# Mutating a minibinder against an Acinetobacter PadR protein

The target was a PadR N-terminal domain-containing transcription regulator from Acinetobacter, possibly a single domain of the full protein.

Target sequence: MQSRKTQRQRGFGHGGLRLVVLHFLSQQPRHGYELIKVIGELTKDLYRPSPGVLYPLLAELEQKQLIKQCPAEGDGRKQCYQLTAAGRQRYQEEELQIEQLLQHVLRWTKYPKLVVQAIEDFRYELHDHLSQHALDDEQAQKFVLILKQTLEQVKQL

Starting minibinder, 89 residues: NPLLEDMTFEELFTTLFMDYLRAKRNGEDPNEVLEYYKPYLRGFEDRGEFDALFDEMLDSVREFDDEESREIQIRDAREFRRLFLRYFA

The two are predicted to dock like this:
Amino acid sequence: MQSRKTQRQRGFGHGGLRLVVLHFLSQQPRHGYELIKVIGELTKDLYRPSPGVLYPLLAELEQKQLIKQCPAEGDGRKQCYQLTAAGRQRYQEEELQIEQLLQHVLRWTKYPKLVVQAIEDFRYELHDHLSQHALDDEQAQKFVLILKQTLEQVKQL
Amino acid sequence: NPLLEDMTFEELFTTLFMDYLRAKRNGEDPNEVLEYYKPYLRGFEDRGEFDALFDEMLDSVREFDDEESREIQIRDAREFRRLFLRYFA
């Protein structure tokens, strides 16, 4: 069972999500809800950012003038975004990093979803624990042994 | 606006926040932004996870690498929360 906060803290991280947003906006202008949808489709729903995670990132990109609202159609409050000239330049500068990230995501989508989710949960919980607890040398050695034993058990499946 | 009618509560709330930030940058009256969204948010208390959603947004902003962007958006988000509560509470 995953809480909304736990799901929000997984996935690409802030920098990776920015790269994915630049990728999708390089293709065509998109609404915020469309970005959530295409990111979910890209990852086979392994990761779908919440609005509370995506929209602050969009606000940052707009403040930095890398994206802007689409021209208005109808009554004026458009929630569609497009790259600016500066945003297109940033996309081009990061194109290799973006490609590498997309290839990484595609590899993850080939594994069973339950397995990928378990690995992501493990990674998140481990980083959270280590950020709050320093390991001494004995504990670090025991930690390494535990991981090696776990991997050997996984290899026997 | 049919795009707003299809949005979840979370999407509407964060979209309103974006328009609030835009109004601030442009010197526009933020109360006009809140008034525009009012018909779309009339079920807010029935769908309410306002505090959780606001906390989620602040947590996300705290992960920004750029310190200036982080400080500006934290300040603006807190001001937005105070105005939102006075308008819709």

The site centered on a helical stretch of the target from Pro51 to Lys64, flanked by the strand residues Gln69 and Tyr81 and a loop bearing Gln79. The binder met it mainly with its second, fourth and fifth helices. All structures and effects on binding were computed, and none was tested by experiment. Each variant was compared with the parent sequence, meaning the best design up to that point.

## 1. Position 3

The first variant had valine in place of Leu3, a residue of the binder's first helix with no steady target contact. According to the structural model, binding was essentially unaffected, and the mutation was not kept. Val3 touched target Gly76, a peripheral contact that apparently added little.

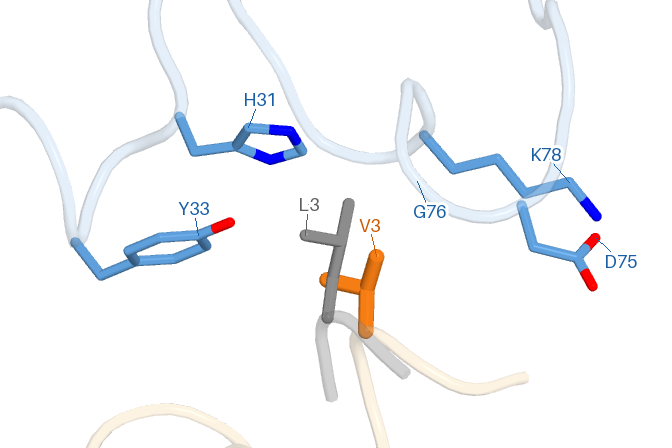
Valine in place of Leu3 near target Tyr33, Asp75 and Gly76, with the old side chain gray, the new one orange and target residues blue. Here and below, any dashes link polar atoms that lie close in one sampled model; some don't hold up in repeat predictions, and the text doesn't count them.

## 2. Positions 56 and 63

In the binder's fourth helix, leucine stood in place of Glu56 and tryptophan in place of Glu63. Glu56 had hydrogen-bonded to target Ser50 and lain against Arg8, Gly52 and Val53, while Glu63 had grazed target His14. The variant was dropped, being predicted to bind far worse. No reliable binding geometry emerged. Leucine cannot supply the hydrogen bond to Ser50, but the bulky tryptophan may also have been responsible.

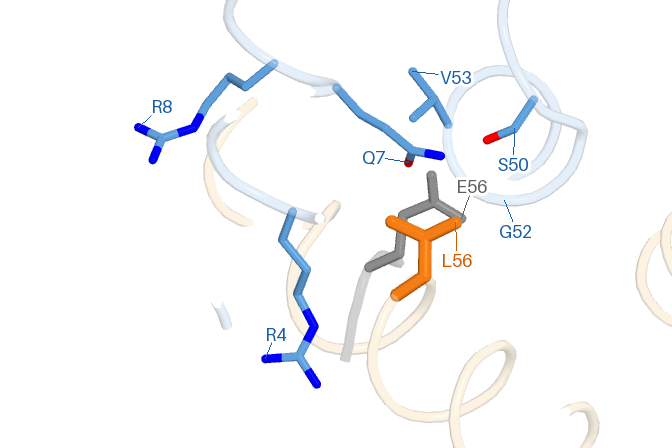
Leucine in place of Glu56, with target Arg8, Ser50, Gly52 and Val53.

## 3. Positions 25 and 64

This variant carried glutamate in place of Arg25 and tyrosine in place of Phe64. Arg25, in the second helix, had formed a salt bridge with target Glu62, and Phe64, in a loop, had rested on target His14, Pro56 and Glu60. The predicted effect was a severe impairment, and the parent was retained. The binder could not be placed with confidence. Turning a salt bridge into a pair of like charges was a plausible cause, although the added hydroxyl was not tested separately.

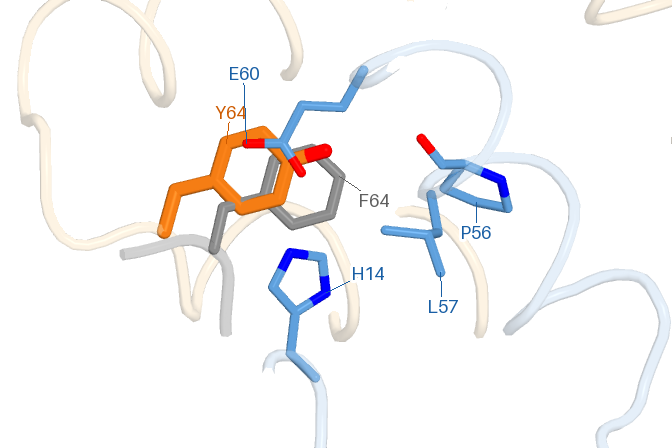
Tyrosine in place of Phe64, laid onto the parent's pose, with target His14, Pro56 and Glu60.

## 4. Position 11

Aspartate was put in place of Glu11, which only brushed target Tyr33 from the second helix. The computed affinity was conserved, and the parent stood. The shorter side chain made no lasting contact, suggesting that the original touch had contributed little.

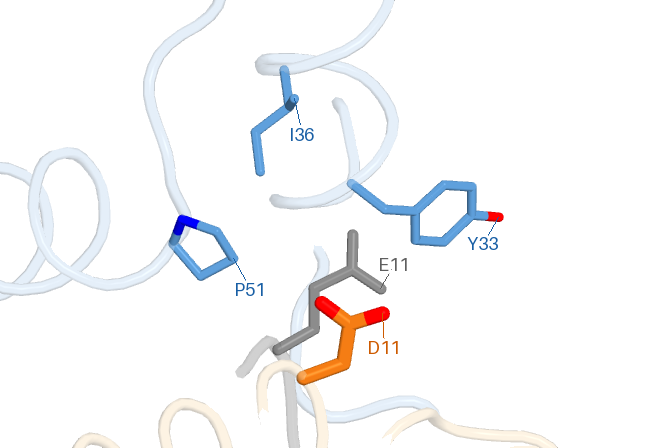
Aspartate in place of Glu11, with target Tyr33, Ile36 and Pro51.

## 5. Position 15

Next came glutamine in place of Thr15, a second-helix residue lying against target Gln79. Against the parent sequence, this likely tied on binding, and it was not adopted. Gln15 reached target Arg77 and hydrogen-bonded to its backbone, while binder Glu56 picked up target Arg4. One loop contact seemed to have been traded for another of similar worth.

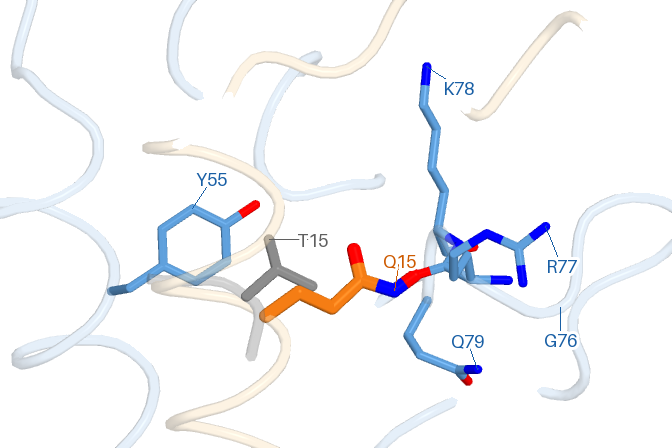
Glutamine in place of Thr15, with target Tyr55, Arg77 and Gln79.

## 6. Positions 25 and 66

Histidine in place of Arg25 was paired with asparagine in place of Asp66. Arg25 had been bridged to target Glu62, and the loop residue Asp66 to target Lys64, though it also sat near the like charge of Glu60. The resulting binder was predicted to grip much less firmly and was discarded. Its pose shifted, leaving His25 on target Tyr55 and Asn66 without a steady partner. The lost salt bridges may have helped hold the original alignment.

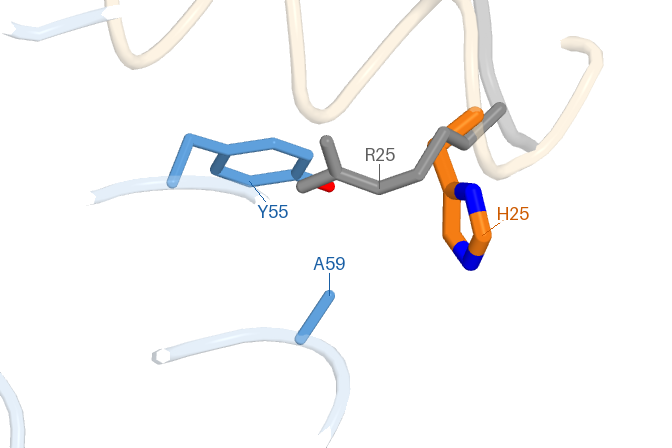
Histidine in place of Arg25, with the parent laid onto the new pose, beside target Tyr55 and Ala59.

## 7. Position 69

Valine was introduced in place of Ser69, which touched target Glu60 from the fifth helix. According to the model, binding decreased sharply, so the parent remained. Val69 still met Glu60, but binder Asp66 lost its salt bridge to target Lys64, and binder Glu63 gained one to target Arg8. These exchanges did not readily explain so large a decline.

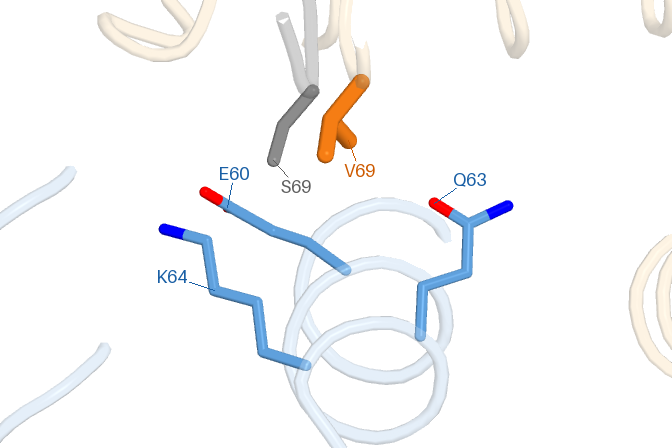
Valine in place of Ser69, with target Glu60, Gln63 and Lys64.

## 8. Positions 15 and 66

This variant had isoleucine in place of Thr15, the neighbor of target Gln79, and glutamine in place of Asp66, the partner of target Lys64. It was rejected as a far weaker predicted binder. The pose moved: Ile15 settled on target Pro51 and Tyr55, displacing in effect the contacts that binder Glu10 and Thr14 had made there, and Gln66 scarcely reached target Gln63. A greasier side chain may have favored a different alignment, or the missing charge may have loosened the old one.

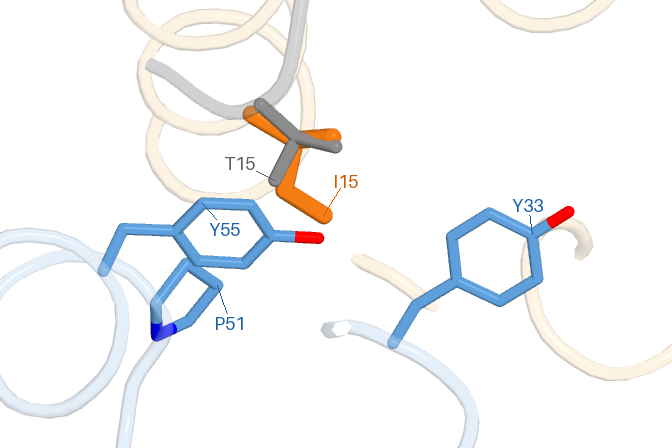
Isoleucine in place of Thr15, with the parent laid onto the new pose, beside target Tyr33, Pro51 and Tyr55.

## 9. Position 18

Valine was tried in place of Met18, which extended from the second helix across target Tyr55, Leu58, Ala59 and Tyr81. The prediction was a probable improvement, and this variant became the parent sequence. Val18 retained only Tyr55, so the contacts alone did not account for the gain. A compact hydrophobic side chain may have seated more easily, with less flexibility to give up on binding.

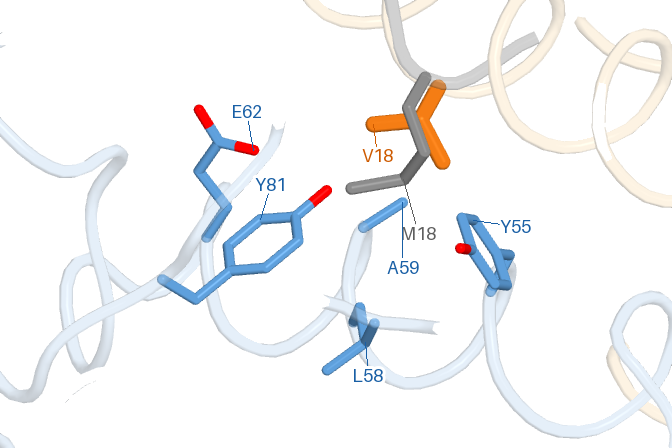
Valine in place of Met18, with target Tyr55, Leu58, Ala59 and Tyr81.

## 10. Positions 1 and 3

Serine in place of Asn1 accompanied valine in place of Leu3. In the new parent, Asn1 barely reached target Asp75 and Leu3 lay on target Tyr33. The expected affinity improved, and both mutations were carried forward. Ser1 hydrogen-bonded to Asp75, binder Val3 and Leu4 gathered against the same residue, and Leu4 also met target Lys78. Closer engagement of this loop probably helped, though neither mutation could be credited alone.

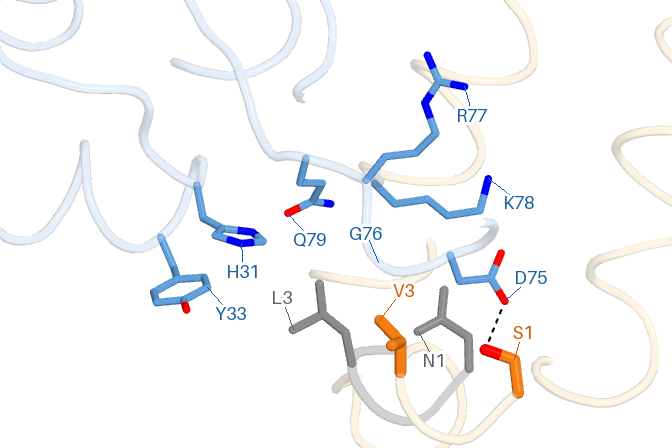
Serine in place of Asn1 and valine in place of Leu3, with target Tyr33, Asp75, Lys78 and Gln79.

## 11. Position 15

Glutamine was again put in place of Thr15, which now touched target Lys78 and hydrogen-bonded to Gln79. Against this parent, the variant likely lost on binding and was set aside. Gln15 touched Gln79 without the hydrogen bond, and binder Val3 and Leu4 came away from target Asp75. In this setting the longer side chain apparently disturbed the loop contacts without replacing them.

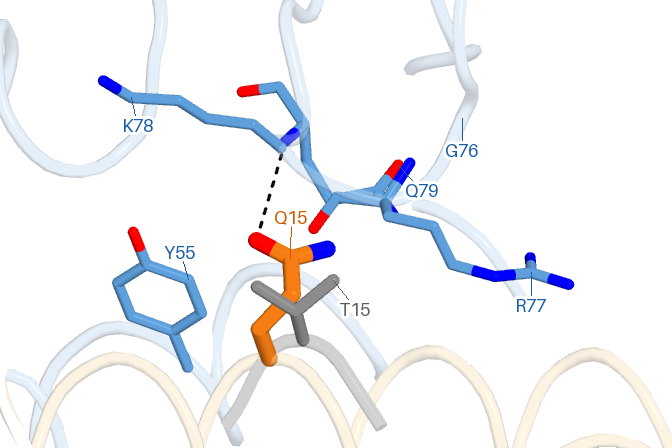
Glutamine in place of Thr15, with target Tyr55, Lys78 and Gln79.

## 12. Positions 18, 56 and 64

The mutations were phenylalanine in place of Val18, asparagine in place of Glu56 and glutamate in place of Phe64. On the target, Val18 had touched Tyr55, Glu56 had engaged Ser50, Gly52 and Val53, and Phe64 had covered His14, Pro56 and Glu60. The modeled grip was far weaker, and the parent was kept. No dependable complex was found. Crowding at position 18, lost charge at 56 and an acid facing target Glu60 were all possible causes.

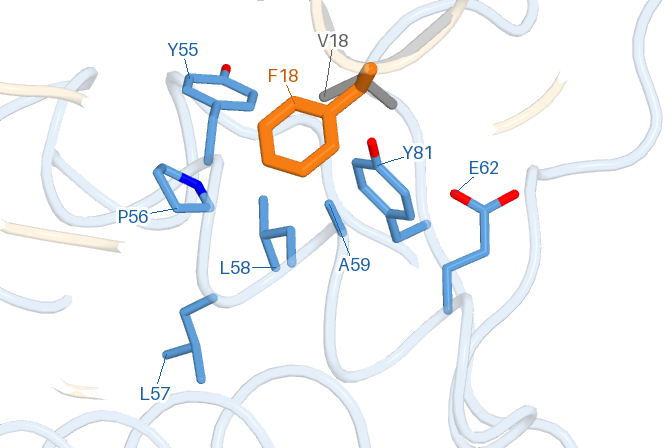
Phenylalanine in place of Val18, laid onto the parent's pose, with target Tyr55, Leu58, Ala59 and Tyr81.

## 13. Positions 22, 25 and 73

This variant combined phenylalanine in place of Arg22, tyrosine in place of Arg25 and asparagine in place of Gln73. Both arginines had formed salt bridges with target Glu62, and Gln73, in the fifth helix, had hydrogen-bonded to the backbone of target Pro56. According to the model, binding fell steeply, and nothing was retained. The binder's position was left uncertain. Aromatic rings could not balance the charge of Glu62, and asparagine may have been too short to reach Pro56.

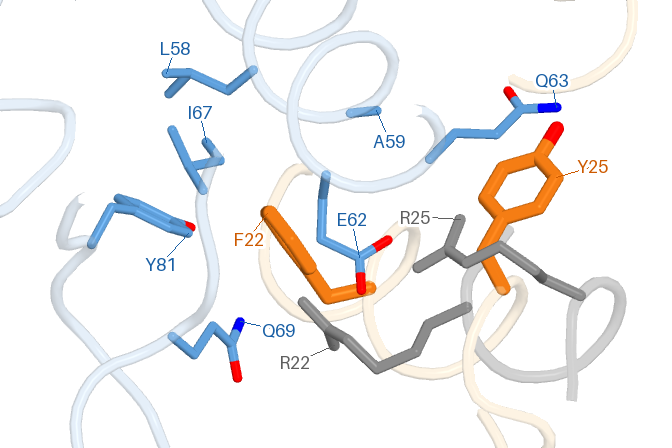
Phenylalanine in place of Arg22 and tyrosine in place of Arg25, with target Glu62, Gln63 and Gln69.

## 14. Positions 3 and 69

Asparagine stood in place of Val3, which had touched target Asp75, and threonine in place of Ser69, which had touched target Glu60. The variant was predicted to bind worse and was dropped. Thr69 kept its contact, whereas Asn3 had no steady partner, and hydrogen bonds from binder Ser1 to target Asp75 and from binder Glu11 and Thr14 to target Gln79 disappeared. This pointed toward the first helix, without excluding an effect of threonine.

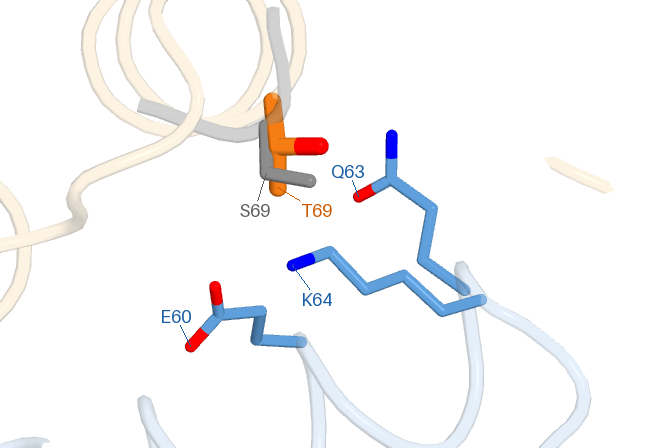
Threonine in place of Ser69, with target Glu60, Gln63 and Lys64.

## 15. Positions 22 and 63

Lysine in place of Arg22 came with arginine in place of Glu63. Arg22 had paired with target Glu62 and rested on Gln69, while Glu63 had lightly touched target His14. The computed result was a large impairment, leaving the parent unchanged. No trustworthy pose was obtained. Lysine kept the charge but lacked arginine's broad hydrogen-bonding head, and Arg63 may have been repelled by the target's basic N-terminal segment.

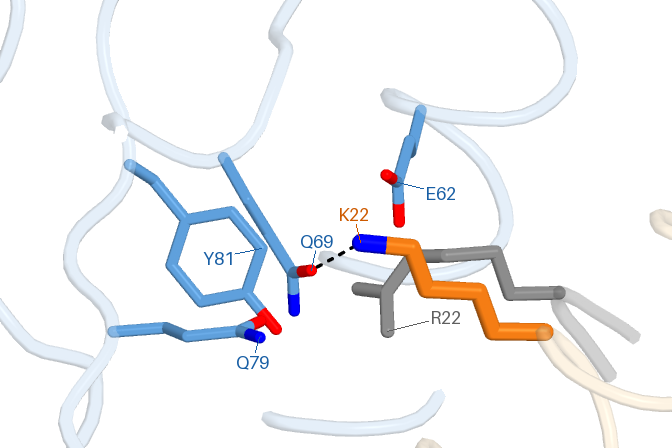
Lysine in place of Arg22, with target Glu62, Gln69 and Tyr81.

## 16. Positions 14, 15 and 69

This variant had glycine in place of Thr14, glutamine in place of Thr15 and valine in place of Ser69. Both threonines had hydrogen-bonded to target Gln79, Thr14 had also lain on Pro51 and Tyr55, and Ser69 had met target Glu60. The predicted affinity improved, and all three mutations entered the parent sequence.

Gly14 hardly touched the target, but Gln15 now lay along target Tyr55 and Gln79 and hydrogen-bonded to Tyr81. Val69 added target Gln63, and binder Val3 moved onto target His31 and Tyr33. Neither Gln15 nor Val69 had helped alone in earlier parents. Removing the side chain at position 14 may have let glutamine reach its new position, but no variant isolated that effect.

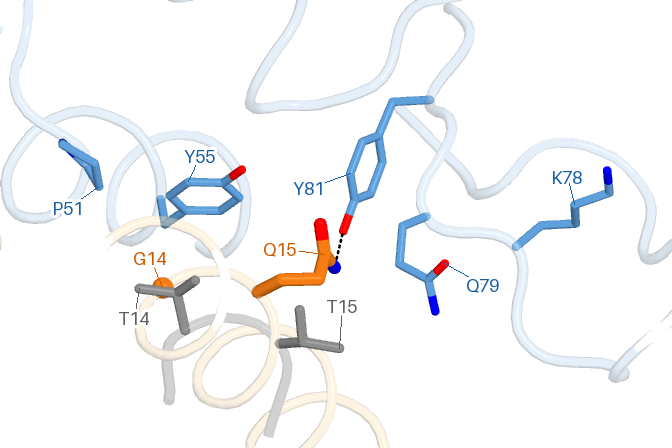
Glycine in place of Thr14 and glutamine in place of Thr15, with target Pro51, Tyr55, Gln79 and Tyr81.

## 17. Positions 2 and 11

Alanine in place of Pro2, which had no steady target contact, was joined by aspartate in place of Glu11, which lay on target Tyr33. The variant likely tied with the parent on binding and was not kept. Ala2 stayed clear of the target. Asp11 retained Tyr33 and hydrogen-bonded to target Tyr55, while binder Tyr36 left target Arg77, so gain and loss may have canceled.

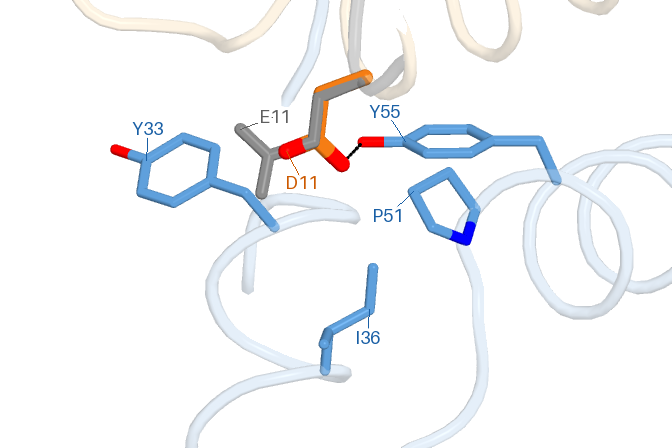
Aspartate in place of Glu11, with target Tyr33, Pro51 and Tyr55.

## What the predictions favored

The best design was variant 16, which carried Ser1, Val3, Gly14, Gln15, Val18 and Val69. It had a confidently modeled interface and was predicted to bind far better than the starting minibinder.

Final sequence: SPVLEDMTFEELFGQLFVDYLRAKRNGEDPNEVLEYYKPYLRGFEDRGEFDALFDEMLDSVREFDDEEVREIQIRDAREFRRLFLRYFA

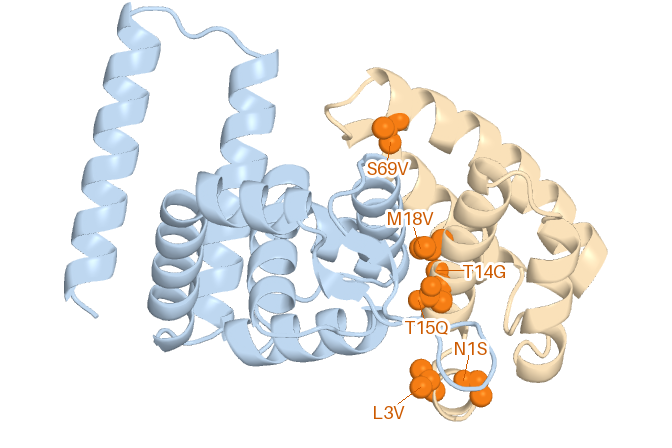
The final complex, with the target pale blue, the binder pale orange and side chains that differ from the start as orange spheres.

The predictions favored a hydrophobic center, with compact Val18 against target Tyr55, Ala59 and Tyr81, and binder Phe17, Met57, Val61 and Phe64 around target Pro56. Charged residues framed it: binder Arg22 and Arg25 faced target Glu62, and binder Glu56 hydrogen-bonded to target Ser50. Every variant that replaced either arginine, Glu56, Phe64 or Asp66 was predicted to bind far worse. Each carried other mutations too, so the evidence argued for preserving these residues without showing that any one was essential.

At the edges, the models favored a small polar residue at binder position 1 together with valine at 3, and accepted either acid at 11. Glutamine at 15 and valine at 69 were favored only in combination with glycine at 14, and were neutral or harmful in the predictions when introduced singly. The changes to avoid, by the same evidence, were removing positive charge opposite target Glu62, placing an acid opposite target Glu60, and adding bulk at binder position 18.